# Substitutions in a nanobody designed against ribonuclease VapC

The target is ribonuclease VapC from Cyanobacteriota.

Target sequence: MKILVDTNIILDFLLEREPFLEDAAALFQAIESGLAIGYATATTLTNIFYIARRHTQSIERARQAVRTILAVMRICPVNRAVLRHALEFEIPDFEDAVQIACAFDRRLDAIVTRDLRFAASPIRVLTVRRLLEQLVPTE

Starting nanobody (VHH), numbered sequentially along the chain: EVQLVESGGGLVQPGRSLTLSCAASGFTIKYFAMGWYRQAPGKQRELVAAILADITKYADSVKGRFTISRDNAKNSIYLQMNSLRPEDTALYYCAAYNGRGKRYYWGQGTQVTVSS

Predicted starting complex, target first:
């Protein structure tokens, strides 16, 4: 199962944000162990650096946050075509639109977020909990 | 080295209960997909119960009778088997999912025999 992981889920894991940390950590372990193939957009990684630097007041810790994500996840490139496609969606948050456009263009199976306001997405939207339910072995 | 060691199997009468244990070493089970499988003579290995985080799933044939649980402090999973039936007779395996290569790590199994 190929999934795009929303920036907020990645932050829940990296910044240990309760009450979301346990589910986010389980998701990252599932990606690391190969239950799912996790993707993040290139712009998500720049946002991760900025937020981690502000949170930790450390460039080196922000760099390590990016290294951690690069070690576990695949990266969706963000090019002109993706940005144009994102502008065509009627989604107020442009970062969300870019994530949807990347997932759509790469034919990913779902976007994983804790924000169900992604409901206008042409790609399946799952909460972390519902994705984990689908990753539990059935056979 | 990853190891899974099952215990708690045996011969029991129909309607009785049994608890299986699986101790894991070489990795921490807390966030891994873990499960119990069983194989009866002449049949394919089948899923009995699985756990990921606090989410559990059961085969239809065991729902309401069997309960999977995890103890992170003991790095172990359990299978509580109630109201045992002769058709539950099988070799029971503990499994941990290794998504790299789409493979499970398997224990050696523990035999459960339900008969009068």
């Amino acid at each position: 199962m190929k999934i795009l992981v929303d920036t907020n889920i990645i932050l829940d894991f990296l910044l240990e944000r309760e009450p979301f940390l346990e589910d986010a950590a389980a998701l990252f372990q599932a990606i690391e162990s190969g239950l799912a193939i996790g993707y993040a957009t290139a712009t998500t990684l720049t946002n991760i650096f900025y937020i981690a630097r502000r949170h930790t007041q450390s460039i080196e810790r922000a760099r390590q946050a990016v290294r951690t994500i690069l070690a576990v996840m695949r990266i969706c490139p963000v090019n002109r075509a993706v940005l144009r496609h994102a502008l065509e969606f009627e989604i107020p948050d442009f970062e969300d639109a870019v994530q949807i456009a990347c997932a759509f263009d790469r034919r990913l199976d779902a976007i994983v977020t804790r924000d169900l306001r992604f409901a206008a997405s042409p790609i399946r939207v799952l909460t972390v909990r519902r994705l984990l339910e689908q990753l539990v072995p059935t056979e | 080295e990853v190891q899974l060691v099952e215990s708690g199997g045996g011969l029991v009468q129909p309607g009785r209960s049994l608890t299986l244990s699986c101790a894991a070493s070489g990795f921490t089970i807390k966030y891994f997909a873990m499960g119990w499988y069983r194989q009866a003579p002449g049949k394919q290995r089948e899923l009995v119960a699985a756990i990921l985080a606090d989410i559990t799933k059961y085969a239809d044939s065991v729902k309401g009778r069997f309960t999977i649980s995890r103890d992170n402090a003991k790095n172990s999973i359990y299978l509580q088997m109630n109201s045992l039936r002769p058709e539950d007779t099988a070799l029971y395996y503990c499994a941990a999912y290794n998504g790299r290569g789409k493979r499970y790590y398997w224990g050696q199994g523990t035999q459960v025999t339900v008969s009068s």

All structures and binding effects described here are computed, and none has been measured.

## Ala33Leu

The first design carries Ala33Leu, which is predicted to help binding to the target. In CDR1 of the starting binder, Ala33 touches only the target's Pro137. Leucine keeps that contact and also reaches target Leu35 and Val136. Nearby, binder Leu47 and Ala50 come against Pro137 and binder Lys57 gains a hydrogen bond to the Val136 backbone, while binder Leu52 loses contact with target Leu135.

The larger aliphatic side chain probably fills space that alanine leaves open among these nonpolar loop residues. Ala33Leu is carried forward as the running best.

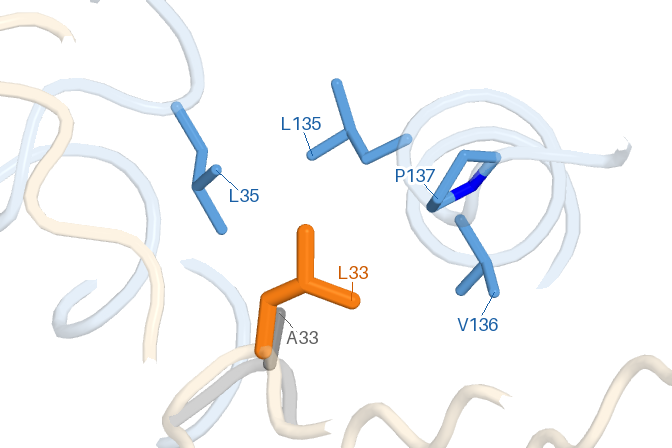
Ala33Leu, with the old side chain in gray, the new one in orange, and target Leu35, Leu135, Val136 and Pro137 in blue. The close-ups each come from a single predicted structure, whose polar contacts are dashed; the text counts only contacts that most of the models share.

## Ile55Val in the Ala33Leu background

Ile55Val is tried next, and modelled binding to the target drops. In the running best, Ile55 of CDR2 rests against target Leu132, Glu133 and Val136. Valine keeps Glu133 and Val136 but exchanges Leu132 for Arg129, and binder Tyr31 gains a contact with target Glu22. Valine is one carbon smaller and may cover this end of the target helix less fully. Ile55 is retained.

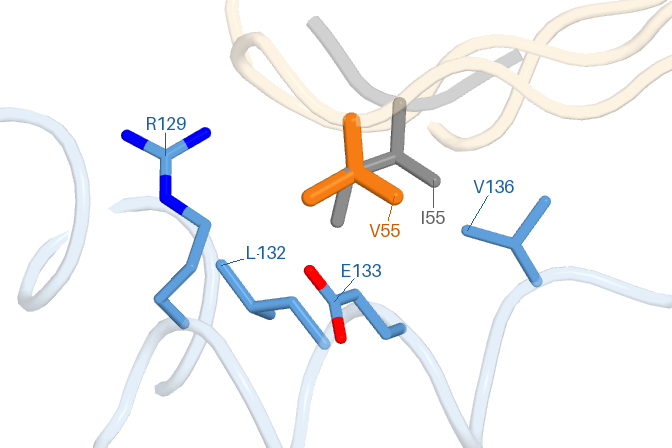
Ile55Val beside target Arg129, Leu132, Glu133 and Val136.

## Ala50Val

The Ala50Val variant is built from the running best and is predicted to be much the weaker binder. The methyl group of Ala50, in CDR2, lies against target Pro137, whereas valine meets Val136 instead. The binder's framework residue Leu47 also loses Pro137, and its Arg100 no longer rests against target Ser33.

A branched side chain seems too bulky here, disturbing the way the proline sits against the binder. The substitution is discarded.

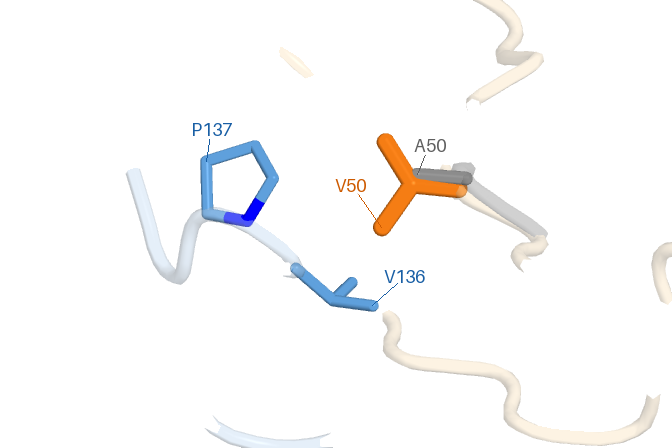
Ala50Val with target Val136 and Pro137.

## Tyr97Lys

Predicted binding to the target under Tyr97Lys is improved. Tyr97, in CDR3, contacts target Leu35. Lysine preserves this contact, adds one with target Ser33, and hydrogen-bonds to that serine through its own backbone. Binder Gly99 and Arg100 give up their backbone hydrogen bonds with Ser33, and binder Leu33 loses target Val136. In CDR1, Tyr31 now touches and hydrogen-bonds to target Glu22.

The lysine forms no salt bridge, so the benefit may come from a slimmer, more flexible side chain that lets the loops settle differently. The running best becomes Ala33Leu+Tyr97Lys.

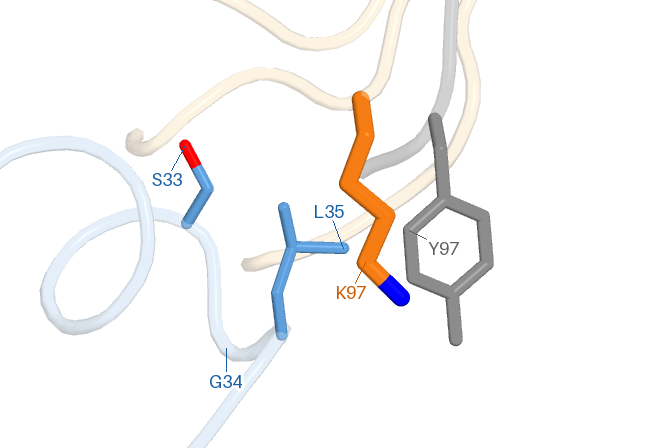
Tyr97Lys with target Ser33, Gly34 and Leu35.

## Ile55Val in the Ala33Leu+Tyr97Lys background

With Ile55Val added to the new running best, the binder is expected to bind far less tightly. Here Ile55 touches target Arg129, Leu132, Glu133 and Val136, and valine loses Arg129. The hydrogen bond from binder Lys57 to the Val136 backbone disappears. At target Glu22, binder Tyr31 loses its hydrogen bond, and a salt bridge from binder Lys30 gives way to simple contact.

Valine loses a different partner in each background, which suggests that it is too short to span the patch that isoleucine covers. Ile55 again stays.

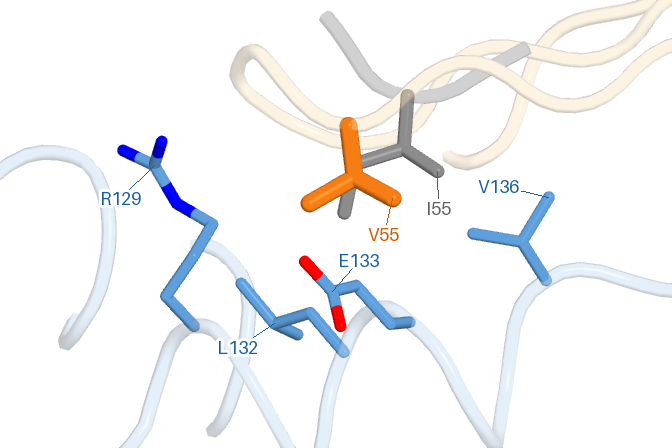
Ile55Val among target Arg129, Leu132, Glu133 and Val136.

## Ile29Val

The next design carries Ile29Val, which is predicted to hurt binding severely. Neither residue at this CDR1 position makes a lasting contact with the target, but the hydrogen bond between binder Tyr31 and target Glu22 is lost. Ile29 may support the loop from within, so that shortening it shifts the residues facing the target. The running best is unchanged.

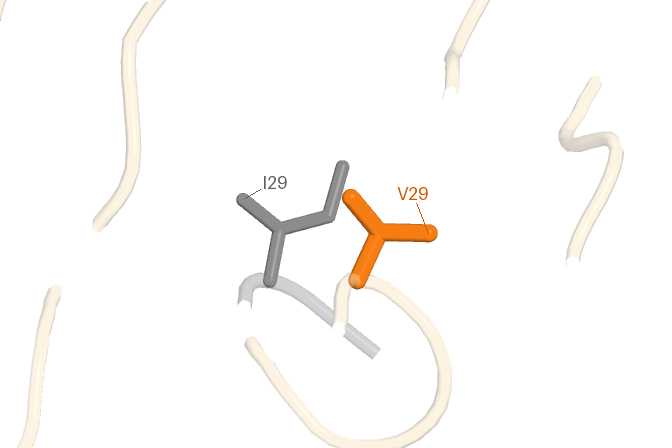
Ile29Val, with no target residue near enough to be drawn.

## Gly101Leu

Gly101Leu is tried, and computed binding to the target falls. This CDR3 position has no stable target contact as either glycine or leucine. Elsewhere, binder Leu33 regains target Val136, binder Gly99 recovers its backbone hydrogen bond with target Ser33, and binder Arg100 meets target Glu32. Binder Tyr31, however, no longer lies against target Glu22.

These mixed changes do not explain the decline, although the loop may depend on glycine's backbone freedom. Gly101 is kept.

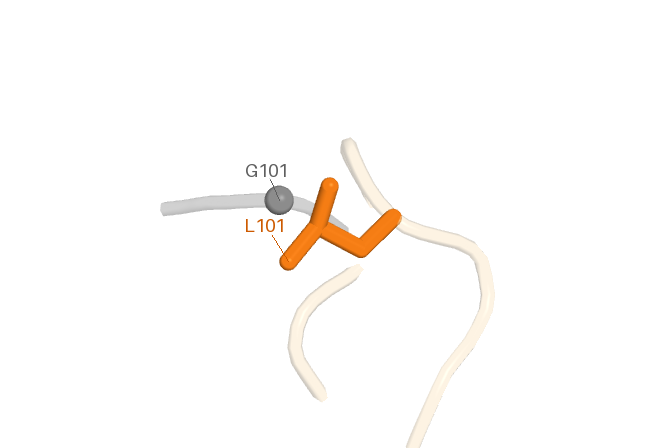
Gly101Leu, with the old binder laid onto the new pose and no target residue close enough to show.

## Asn98Asp

Built from the running best, the Asn98Asp variant is the weaker binder in the prediction. Both side chains at this CDR3 position only graze target Ser33, and binder Arg100 gains a contact with target Glu32. The contacts offer no clear cause. Because the two residues are similar in shape, the added negative charge or the loss of the amide's hydrogen-bond donor may be responsible. Asn98 remains.

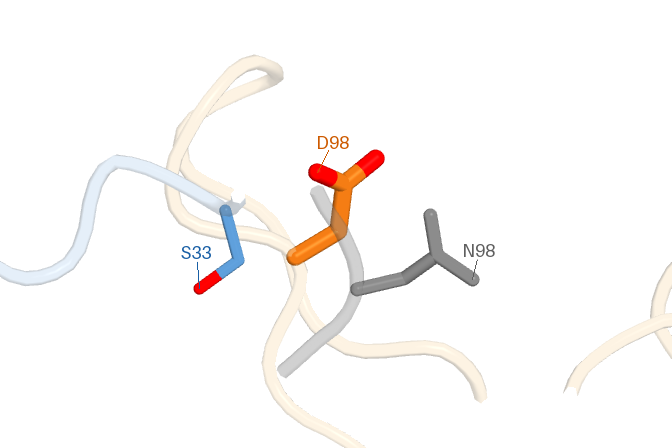
Asn98Asp near target Ser33, with the old binder superimposed on the new pose.

## Leu33Phe

Modelled binding under Leu33Phe is greatly impaired. Binder Leu33 touches both Leu35 and Pro137 of the target, but phenylalanine retains only Pro137. Binder Leu47 and Ala50 lose that proline, and binder Tyr31 loses its hydrogen bond to target Glu22. New interactions of binder Tyr37 with target Glu139, and of binder Leu52 with target Leu135, do not compensate.

Taken together, the variants at position 33 suggest a preferred size: alanine underfills the space, leucine fits, and a rigid aromatic ring displaces its neighbours. Leu33 is retained.

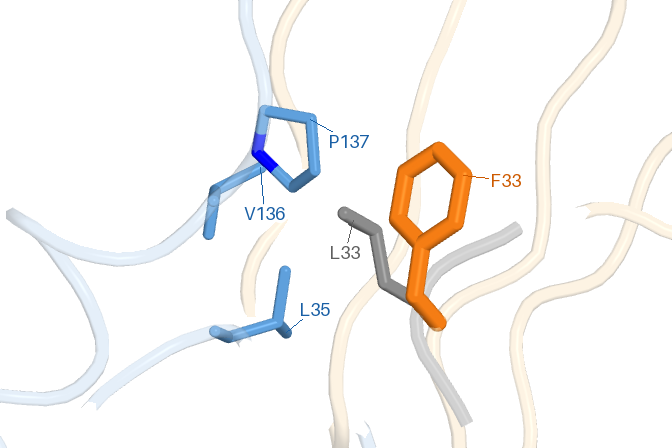
Leu33Phe with target Leu35, Val136 and Pro137.

## Phe32Leu

With Phe32Leu, the binder is expected to bind about as tightly as the running best. Either side chain at this CDR1 position leans on target Gln29, and no other contact changes. An aromatic ring therefore appears unnecessary when another sizeable nonpolar group takes its place. The substitution offers no clear advantage and is not carried forward.

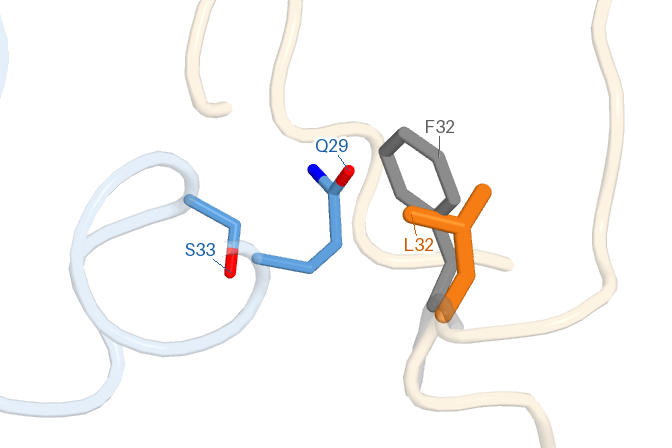
Phe32Leu with target Gln29 and Ser33.

## Lys102Ile

The next substitution is Lys102Ile, which is predicted to hurt binding greatly. Lys102, in CDR3, reaches target Ser33, while isoleucine makes no persistent contact with the target. The rest of the interface keeps its contacts, so the penalty is large for the visible change. A shorter, branched, uncharged residue may also suit the loop's shape or solvent exposure poorly. Lys102 stays.

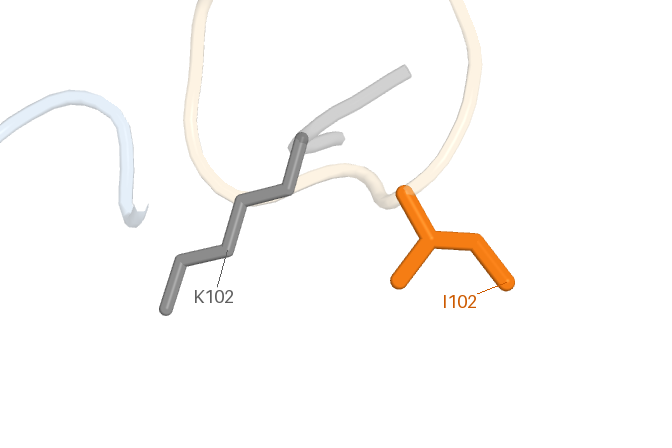
Lys102Ile, with the old binder overlaid on the new pose and no target residue within drawing range.

## Gly99Ala

Gly99Ala is tried, and modelled binding drops sharply. Gly99, in CDR3, only brushes target Gln29, Glu32 and Ser33. Alanine makes contact with target Gly34, and binder Leu33 regains target Val136, but binder Tyr31 loses both its hydrogen bond and its contact with target Glu22. Even a methyl group may alter the loop enough to shift the binder on the target. The substitution is not kept.

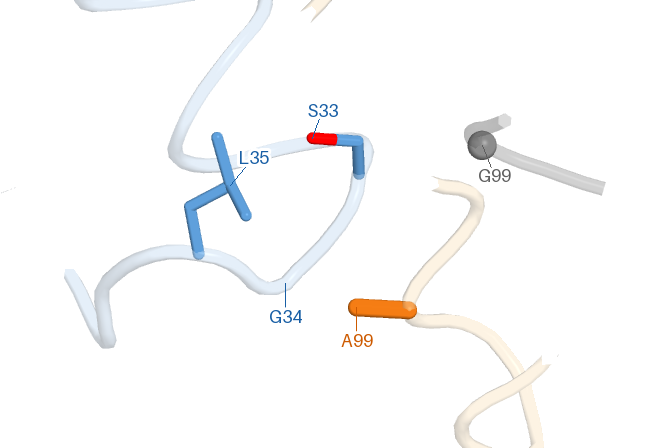
Gly99Ala with target Ser33, Gly34 and Leu35, the old binder laid onto the new pose.

## Gly99Tyr

The Gly99Tyr variant, also built from the running best, is predicted to be by far the weaker binder. Despite its size, tyrosine finds no consistent target contact in place of glycine's glancing ones, and the hydrogen bond from binder Tyr31 to target Glu22 is again lost. Since both a small and a large side chain are costly, this position probably needs glycine's compactness or the backbone angles it allows. Gly99 is retained.

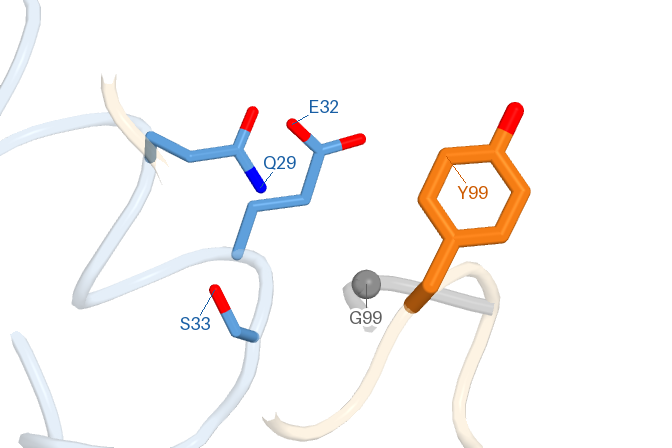
Gly99Tyr with target Gln29, Glu32 and Ser33.

## Asp54Lys

Computed binding under Asp54Lys is severely impaired. Asp54, in CDR2, forms a salt bridge with target Arg129. Reversing the charge removes that pairing, and the lysine instead forms a salt bridge with target Glu22, as does binder Arg70. Glu22 in turn loses its salt bridge with binder Lys30 and its hydrogen bond with binder Tyr31.

The lysine is plausibly repelled by Arg129 and competes with CDR1 for the glutamate, so the new salt bridges come at the expense of existing interactions. Asp54 is kept.

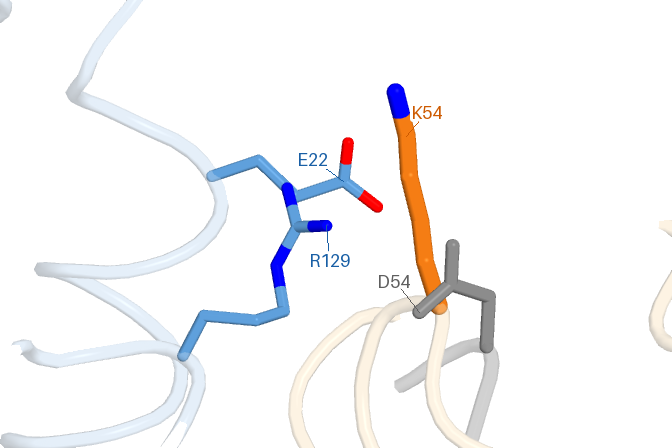
Asp54Lys with target Glu22 and Arg129.

## Ile55Asn

With Ile55Asn, the binder is expected to bind far less tightly. Ile55 lies against target Arg129, Leu132, Glu133 and Val136, but the asparagine variant cannot be placed reliably on the target, so its contacts are unknown. A polar amide is likely a poor match for a surface formed by leucine, valine and the carbon stems of charged residues. Along with the valine designs, this suggests that position 55 needs both nonpolar character and sufficient length. Ile55 remains.

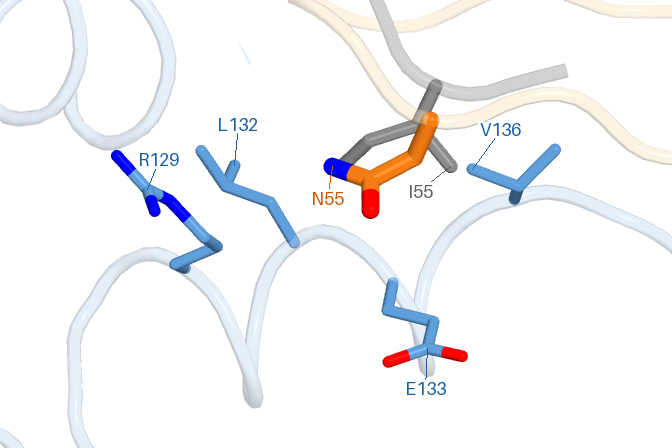
Ile55Asn with target Arg129, Leu132, Glu133 and Val136.

## Ala33Leu+Tyr97Lys

The best design overall is Ala33Leu+Tyr97Lys. It is predicted to bind far better than the starting nanobody, with moderate confidence in the modelled interface.

Final sequence: EVQLVESGGGLVQPGRSLTLSCAASGFTIKYFLMGWYRQAPGKQRELVAAILADITKYADSVKGRFTISRDNAKNSIYLQMNSLRPEDTALYYCAAKNGRGKRYYWGQGTQVTVSS

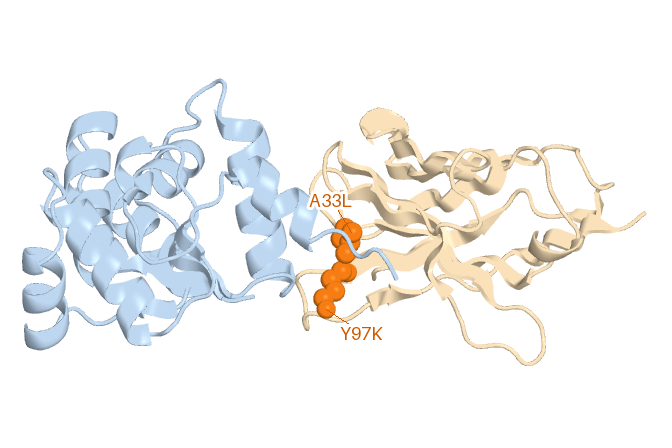
The final complex, with the target in pale blue, the binder in pale orange, and the Ala33Leu and Tyr97Lys side chains as orange spheres.

The predictions favor a binder that covers the target's nonpolar Leu35, Leu132, Val136 and Pro137 with closely sized aliphatic side chains. These are leucine at binder position 33, alanine at 50 and isoleucine at 55, accompanied by Leu47 and Leu52. Polar interactions surround them: binder Asp54 pairs with target Arg129, binder Lys57 hydrogen-bonds to the target backbone at Glu133 and Val136, and binder Lys30 and Tyr31 engage target Glu22. Many of the poorer designs lose that Tyr31 hydrogen bond, although none isolates its contribution. Lysines at binder positions 97 and 102 are favored against target Ser33, and binder position 32 accepts phenylalanine or leucine against target Gln29.

Within the binder, the predictions disfavor phenylalanine at 33, extra bulk at 50, a shorter or polar residue at 55, and a positive charge at 54. They also favor keeping Ile29, Asn98, Gly99 and Gly101, which touch the target little or not at all but may shape the loops that do.